Mutating a nanobody against bacterial GrpE

The nanobody covers a patch of strands and loops on GrpE, a bacterial co-chaperone, and reaches onto an adjoining helical region. This surface mixes hydrophobic side chains with acidic ones and exposed backbone.

Target sequence: MAIKNRKKQEKSSAADADQKVRELEENWKRALADYRNLEKRIESQQQAFVRLANAALIDKLLSILDDLERAASHLKDDGLNLVIGKLNGVLDSEGVKAIKSEGEAFNPETMDCTEMVNGPKNAVTETVLKGYTLNDHVIRPAKVKVGNGQAIRS

Starting nanobody: QVQLVESGGGLVQAGGSLRLSCTASGRTFSIAAMAWFRQAPGKERDRVSAIDISKGLTWYHDSVKGRFTISRDNAKNTVYLQMNSLKPEDTAVYYCAARPYRRPGQPFVYRYWGQGTQVTVSS

The predicted pose of the binder on its target:
Amino acid sequence: MAIKNRKKQEKSSAADADQKVRELEENWKRALADYRNLEKRIESQQQAFVRLANAALIDKLLSILDDLERAASHLKDDGLNLVIGKLNGVLDSEGVKAIKSEGEAFNPETMDCTEMVNGPKNAVTETVLKGYTLNDHVIRPAKVKVGNGQAIRS
Amino acid sequence: QVQLVESGGGLVQAGGSLRLSCTASGRTFSIAAMAWFRQAPGKERDRVSAIDISKGLTWYHDSVKGRFTISRDNAKNTVYLQMNSLKPEDTAVYYCAARPYRRPGQPFVYRYWGQGTQVTVSS
């Protein structure tokens, strides 16, 4: 009687231990997957953070470029135009490219619509402010006017 | 803070249709655009379609033009992707994303993401 009961308890305890081992293994695998997913998120966030910092500085420089271009349109000065050209060259060498928007179809990934105007539907009719990418990431969207599909009145 | 909840994924045969929904909650007044992305196994996440929330302007990747339609219901804070004439190459996890209004000096990125919904198109 007593010996039989001990053997039953020992078998039941061994089965319970086996089940706990399986549960712990599954928990361990889940924790490892979560850790690897967290690792990937941290690496991605670090890369995004670096792009953010560079983009913020370049965005400030682009605001200055806008002011220079505005001044150049008033002054009609060859020397100023040469300096603007050199600045654009530096920006291009760093991977900063203007967004092609005039005459294109509207793209909310690269453009902000400031106004709907009469003109071909979803077509960019005017670029109000130049947009730019840094290494294919939008650092400033183009500000554009977009056609609403109504005929242009003369 | 904005939360996005996707629905409508599933298994469909080639030539079939599905409609995906994405409902936004939280500070939804701050959302400037919403988009659908997709990621097939072993591939980078690709842009599928986008919509400007206030003006309703739409954009489509060339691979889905004429087959997919993005639309919005601002009263329900919901964006839909009607997917018609589905092909096996449309098989992917589809993600809803939202981009807030940009402040000067802030990045132009989708900040809020849903969990994704599986779309499988069989031959």

All structures and binding outcomes here are computer predictions, and none has been measured. Numbering runs sequentially along each chain and follows no antibody scheme. Each step mutates the incumbent, the best design so far, and is compared with it.

Step 1 combines Ala50His, Lys55Met and Leu57Trp in CDR2, and with these in place predicted binding is far worse. In the starting design, Ala50 grazes target Pro108 and Glu109, Lys55 hydrogen-bonds to the backbone of target Cys113, and Leu57 rests on a hydrophobic patch of target Phe106, Cys113, Met116 and Val146. The variant cannot be placed reliably. Tryptophan may be too large for the patch, but no single mutation can be blamed.

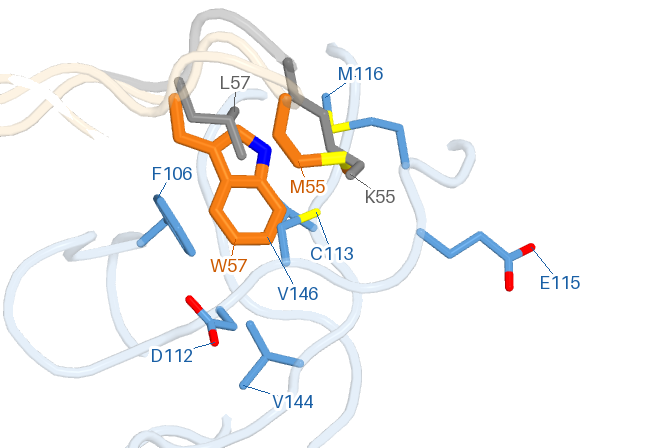
Leu57Trp and Lys55Met laid onto the earlier pose near target Phe106, Cys113 and Met116, with old side chains gray, new ones orange and target residues blue. Each close-up shows one of several predicted models, with close polar atoms joined by dashes; the description keeps to bonds found in a majority of the models.

Step 2 is Ala50Met, and predicted binding moves upward. Where alanine hardly reaches the target, methionine lies against target Phe106, and its long, flexible, nonpolar side chain plausibly fills a gap. The backbone of binder Thr58 gains a hydrogen bond to target Asn122, while binder Arg99 and Tyr110 lose theirs to target Pro108 and Glu109. Met50 is carried forward.

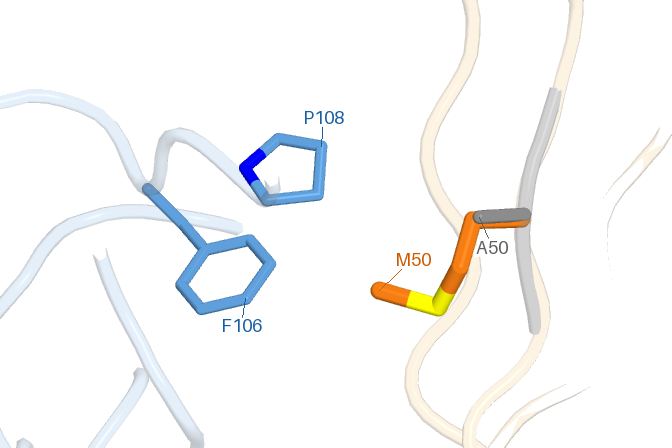
Ala50Met beside target Phe106 and Pro108, with the old binder laid onto the new pose.

Step 3 carries Lys55Phe, Leu57Pro and Pro107Tyr, and is predicted to underperform the incumbent. Phe55 adds target Met116 to lysine's contacts, Pro57 keeps leucine's partners, and Tyr107 in CDR3 reaches target Leu52, His137 and Ile139, where proline had no lasting contact. However, the binder shifts, and its Arg102 loses a salt bridge to target Asp59, which may outweigh the added packing.

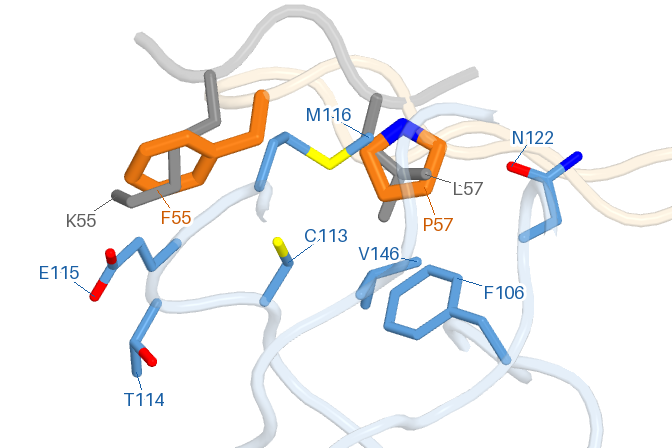
Leu57Pro and Lys55Phe with target Phe106, Cys113, Thr114 and Met116.

Step 4 pairs Lys55Phe with Pro107Tyr, and modelling suggests much looser binding. The incumbent's Lys55 lies against target Cys113 and Thr114, but the variant yields no dependable complex to compare. It differs from step 3 only in retaining Leu57, so proline there appears to soften the loss.

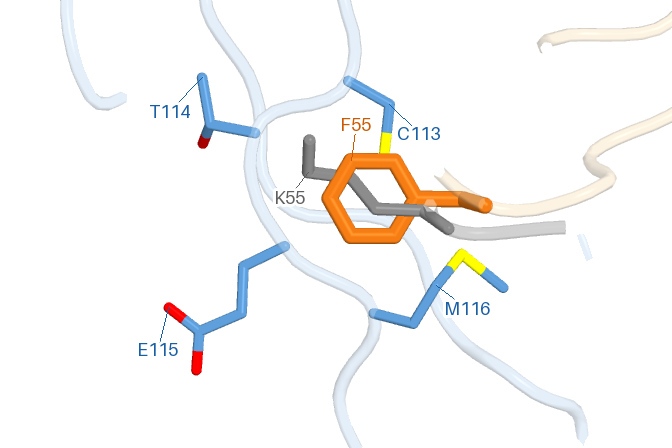
Lys55Phe beside target Cys113, Thr114, Glu115 and Met116.

In step 5, the Leu57Tyr, Arg99Tyr and Gly105Asn variant is expected to bind far less strongly. It removes the charge that Arg99 pairs with target Asp112, enlarges residue 57, and replaces a glycine whose backbone hydrogen-bonds to target Asp59. Any of these could hurt, and the new contacts are too uncertain to say which.

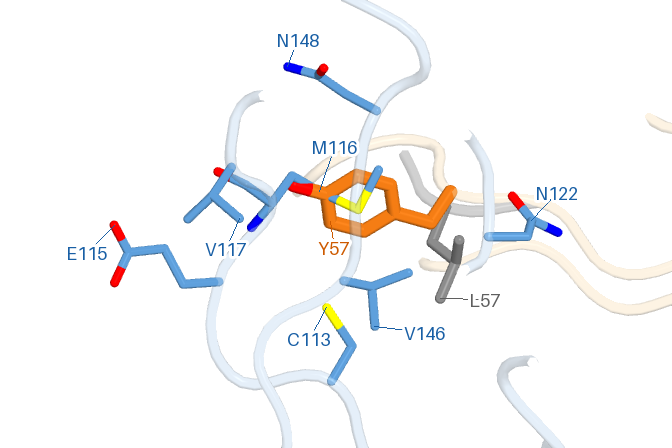
Leu57Tyr laid onto the earlier pose near target Cys113, Met116 and Val146.

Step 6 makes Leu57Phe alone, which loses heavily to the incumbent on predicted binding. The ring touches the same hydrophobic residues as leucine, but binder Thr58 loses its backbone hydrogen bond to target Asn122. The patch may lack room for a ring, though the contacts only partly explain so large a drop.

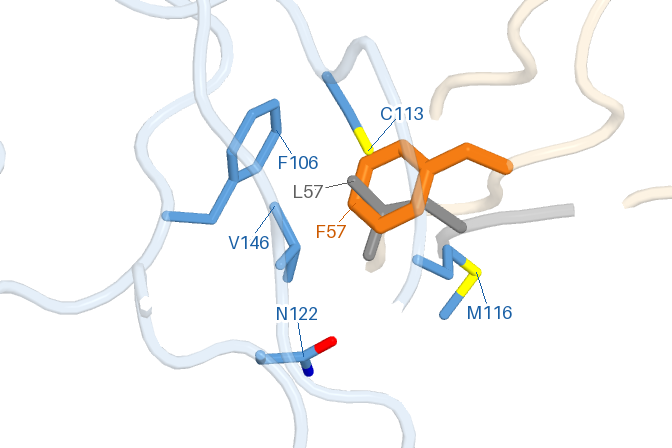
Leu57Phe among target Phe106, Cys113, Met116, Asn122 and Val146.

Step 7 puts Lys55Phe in place alone, and the modelled nanobody binds far worse. Phenylalanine keeps target Cys113 and Thr114 and adds Glu115 and Met116, while the Thr58 hydrogen bond again disappears. Touching more residues need not help: beside an acidic glutamate, a flexible positive side chain may suit better than a nonpolar ring.

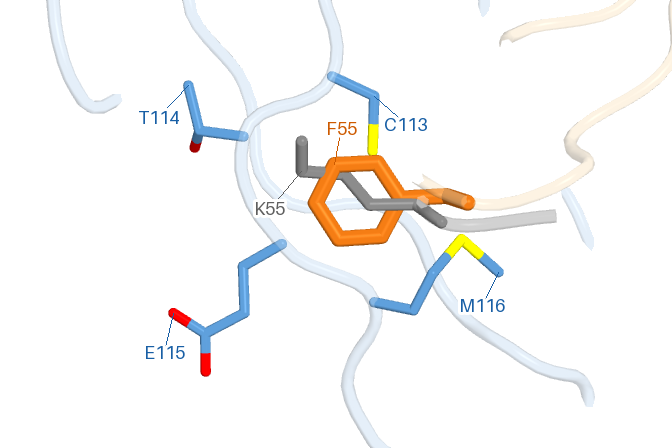
Lys55Phe against target Cys113, Thr114, Glu115 and Met116.

Step 8 joins Pro107Tyr and Tyr110Trp, and the predicted direction for binding is downward. Neither old residue holds a steady contact. Tyr107 now meets target Ala55 and Ile139, while Trp110 only brushes target Glu109. Binder Arg99 regains its hydrogen bond to the backbone of target Pro108 but loses its salt bridge to Asp112, possibly a poor trade.

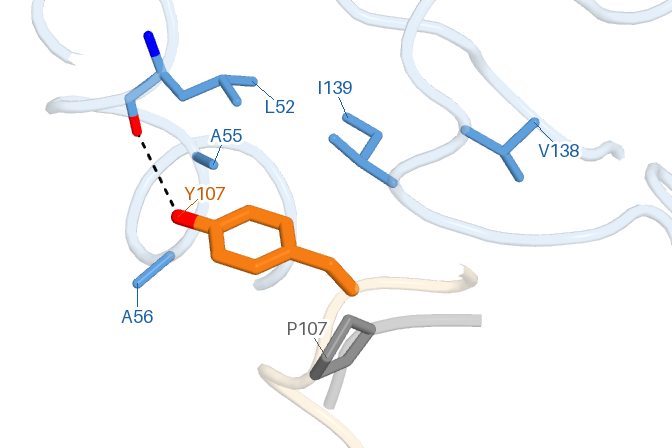
Pro107Tyr near target Leu52, Ala55 and Ile139.

Step 9 carries Phe108Thr and falls far short of the incumbent in predicted binding. Binder Phe108 sits against target Glu109, Asp112, Val138 and Pro141. The smaller threonine presumably gives up some of that packing, though the variant has no trustworthy placement to confirm it.

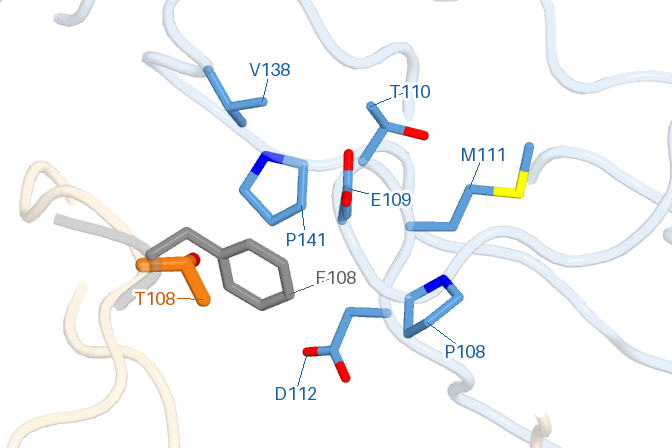
Phe108Thr laid onto the earlier pose near target Glu109, Asp112, Val138 and Pro141.

Step 10 combines Leu57Val and Phe108Tyr, which the calculation suggests loosen binding greatly. Valine shortens the side chain on the hydrophobic patch, and tyrosine adds a hydroxyl to a ring already packed against the target. No convincing complex emerges, and the two effects cannot be separated.

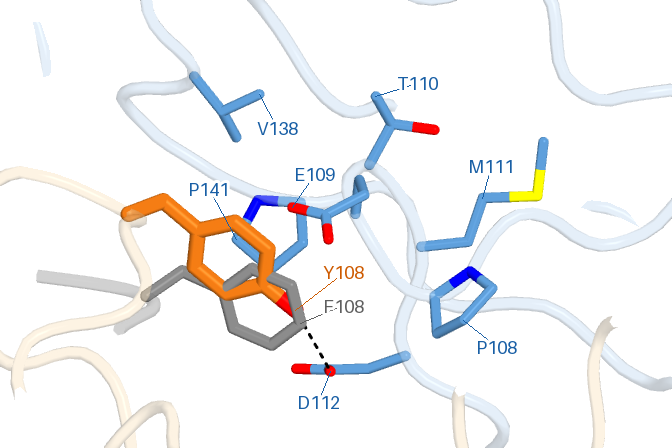
Phe108Tyr with target Glu109, Asp112, Val138 and Pro141.

In step 11, the Leu57Pro, Pro107Tyr and Phe108Thr variant is predicted to bind more strongly. Pro57 keeps the hydrophobic patch, and Tyr107 gains target Leu134, His137 and Ile139. Thr108 gives up target Glu109 and Asp112, retains Val138 and Pro141, and forms a backbone-to-backbone hydrogen bond with Val138. The binder shifts: its Met50 moves to target Pro108 and Glu109, its Asp52 meets target Phe106, and its Gly105 loses the bond to target Asp59.

Each of these mutations has appeared in a losing variant, so their value seems to depend on one another, perhaps through the shifted pose. All three join Met50 in the incumbent.

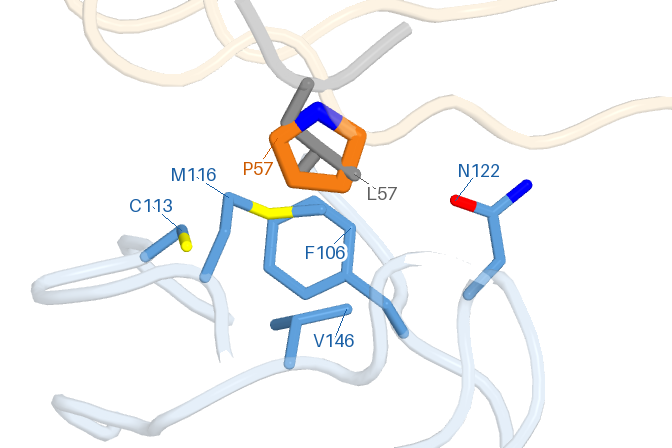
Leu57Pro against target Phe106, Cys113, Met116 and Val146.

Step 12 makes Arg99Ser and Tyr110Leu, and loses by a wide margin on computed binding. In the incumbent, Arg99 forms a salt bridge with target Asp112 and hydrogen-bonds to the backbone of target Pro108 and Met111, while Tyr110 leans on target Glu109. The variant's position is unresolved, but serine has neither the charge nor the reach to replace arginine.

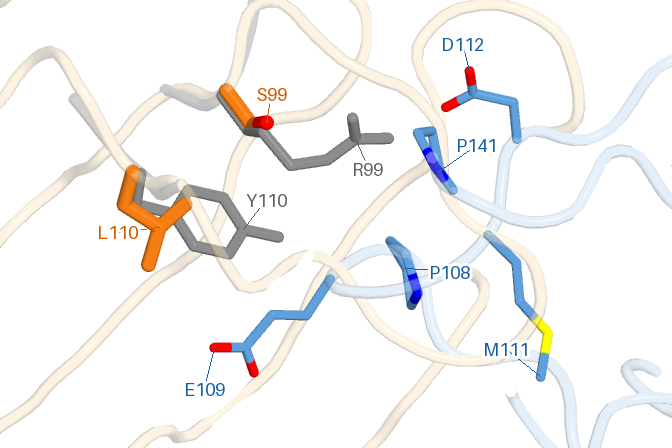
Arg99Ser and Tyr110Leu laid onto the earlier pose near target Pro108, Glu109, Met111 and Asp112.

Step 13 introduces Tyr107Phe, and the nanobody is expected to bind about the same. Phenylalanine keeps target Leu134, His137 and Ile139 and adds Arg51 and Ala55. The ring therefore seems to do the work, with little help from the hydroxyl. The incumbent keeps Tyr107.

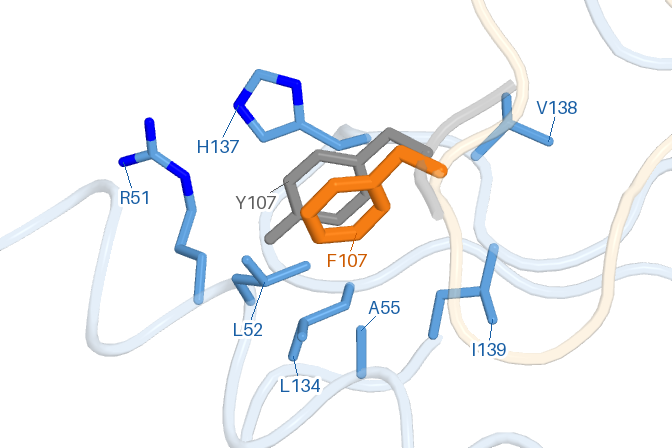
Tyr107Phe among target Arg51, Ala55, Leu134, His137 and Ile139.

Step 14 is Pro57Ile, and predicted binding moves sharply downward. Proline covers target Phe106, Cys113, Met116 and Val146, whereas the isoleucine variant finds no reliable fit. Hydrophobicity alone seems insufficient here, and branching next to the backbone may suit the patch or the loop poorly.

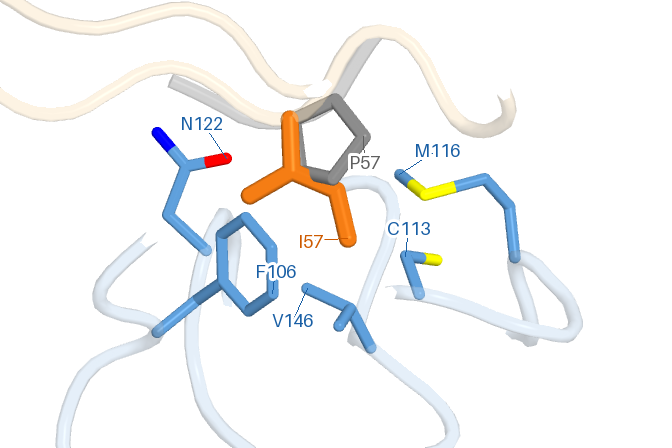
Pro57Ile laid onto the earlier pose near target Phe106, Cys113, Met116 and Val146.

Step 15 carries Lys55Glu, Arg102Val and Gln106Tyr, and greatly underperforms the incumbent in modelled binding. Lys55 lies along target Cys113, Thr114 and Met116, Arg102 pairs with target Asp59 and bonds to the Ile139 backbone, and Gln106 only skims the surface. The new contacts are unknown, but removing two positive charges near acidic residues is a plausible cause.

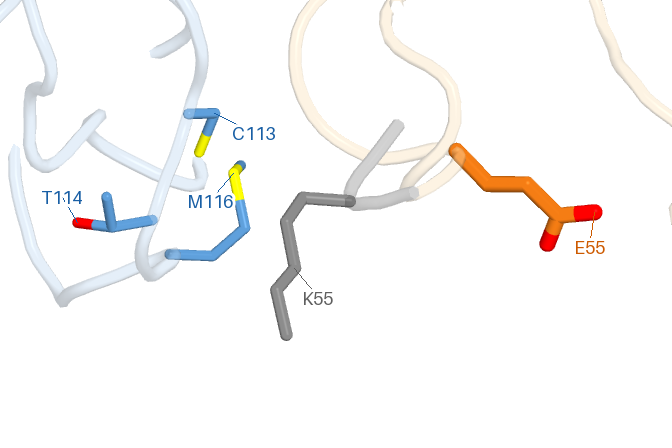
Lys55Glu laid onto the earlier pose beside target Cys113, Thr114 and Met116.

Step 16 makes Arg99Ile alone, and the model points to much looser binding. No credible complex results, and isoleucine can supply neither the salt bridge to target Asp112 nor arginine's hydrogen bonds to the nearby backbone. This isolates what step 12 suggests: replacing Arg99 can be costly by itself.

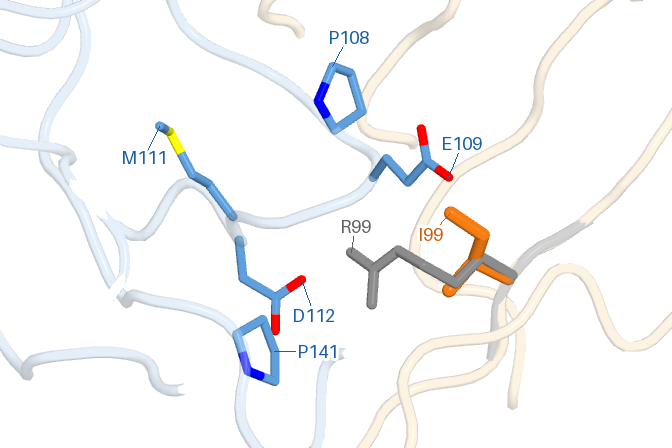
Arg99Ile laid onto the earlier pose near target Pro108, Met111 and Asp112.

In step 17, the Ile51Lys, Pro57Ala and Gln106Ser variant is expected to bind far less strongly. Binder Ile51 and Gln106 make only glancing contacts, while Pro57 sits on the hydrophobic patch. Alanine may underfill that patch, or lysine may disturb CDR2, but without a dependable structure the cause stays open.

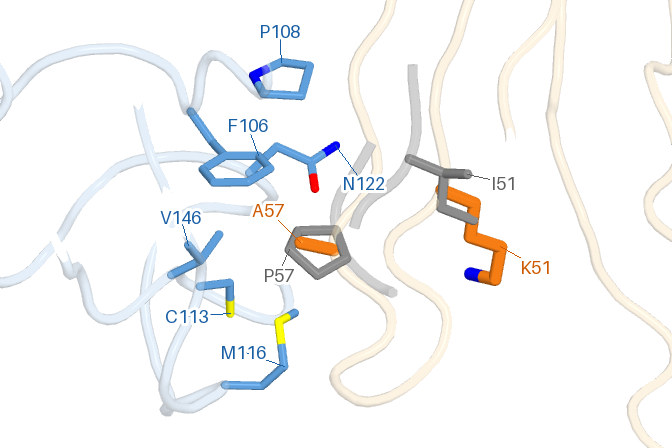
Pro57Ala and Ile51Lys with target Phe106, Pro108, Cys113 and Met116.

Step 18 pairs Val109Thr with Tyr110Trp, and wins against the incumbent on predicted binding. Binder residue 109 has no lasting target contact before or after. Trp110 keeps tyrosine's packing against target Glu109 and adds a hydrogen bond to it, presumably through the indole NH. That may explain the gain, though neither mutation is tested alone. Trp110 scarcely reaches this glutamate in step 8, so its setting appears to matter. Both mutations are kept.

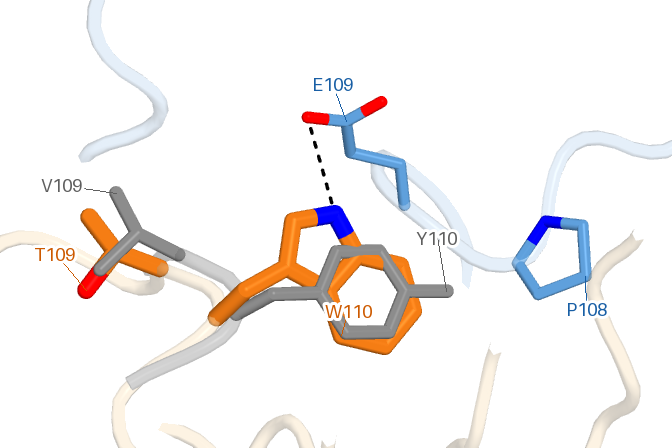
Tyr110Trp and Val109Thr near target Pro108 and Glu109.

The best design overall carries Ala50Met, Leu57Pro, Pro107Tyr, Phe108Thr, Val109Thr and Tyr110Trp. It is predicted to bind far better than the start, and its interface is modelled with confidence.

Final nanobody: QVQLVESGGGLVQAGGSLRLSCTASGRTFSIAAMAWFRQAPGKERDRVSMIDISKGPTWYHDSVKGRFTISRDNAKNTVYLQMNSLKPEDTAVYYCAARPYRRPGQYTTWRYWGQGTQVTVSS

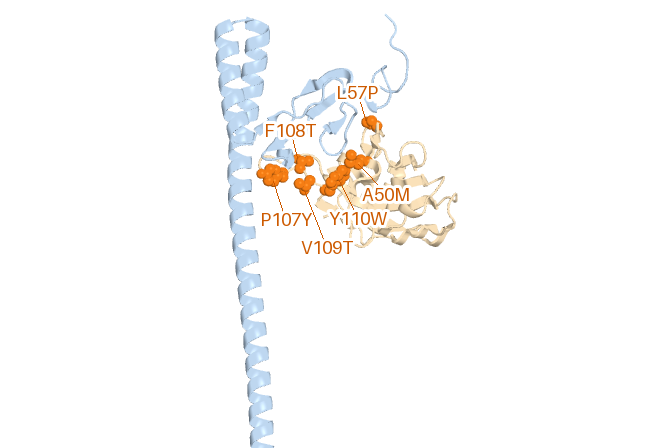
The whole final complex, with the target pale blue, the binder pale orange and side chains that differ from the start as orange spheres.

Against this target, the predictions favor keeping two arginines in CDR3: binder Arg99 for target Asp112 and its neighboring backbone, and binder Arg102 for target Asp59. They favor an aromatic ring at binder position 107, tyrosine or phenylalanine, against target Leu134, His137 and Ile139, when it comes with Pro57 and Thr108. In that setting, the Thr108 backbone pairs with target Val138. Target Glu109 is served by a salt bridge from framework Arg47 and a hydrogen bond from Trp110, which is favored alongside Thr109.

In CDR2, the predictions favor a long nonpolar methionine at 50, lysine at 55, and a compact proline at 57 on the patch around target Phe106, where leucine also fits in the earlier pose. They disfavor phenylalanine at 55 or 57, isoleucine at 57, the loss of Arg99, and Thr108 introduced alone. Added packing tends not to pay when it costs a salt bridge to one of the target's aspartates.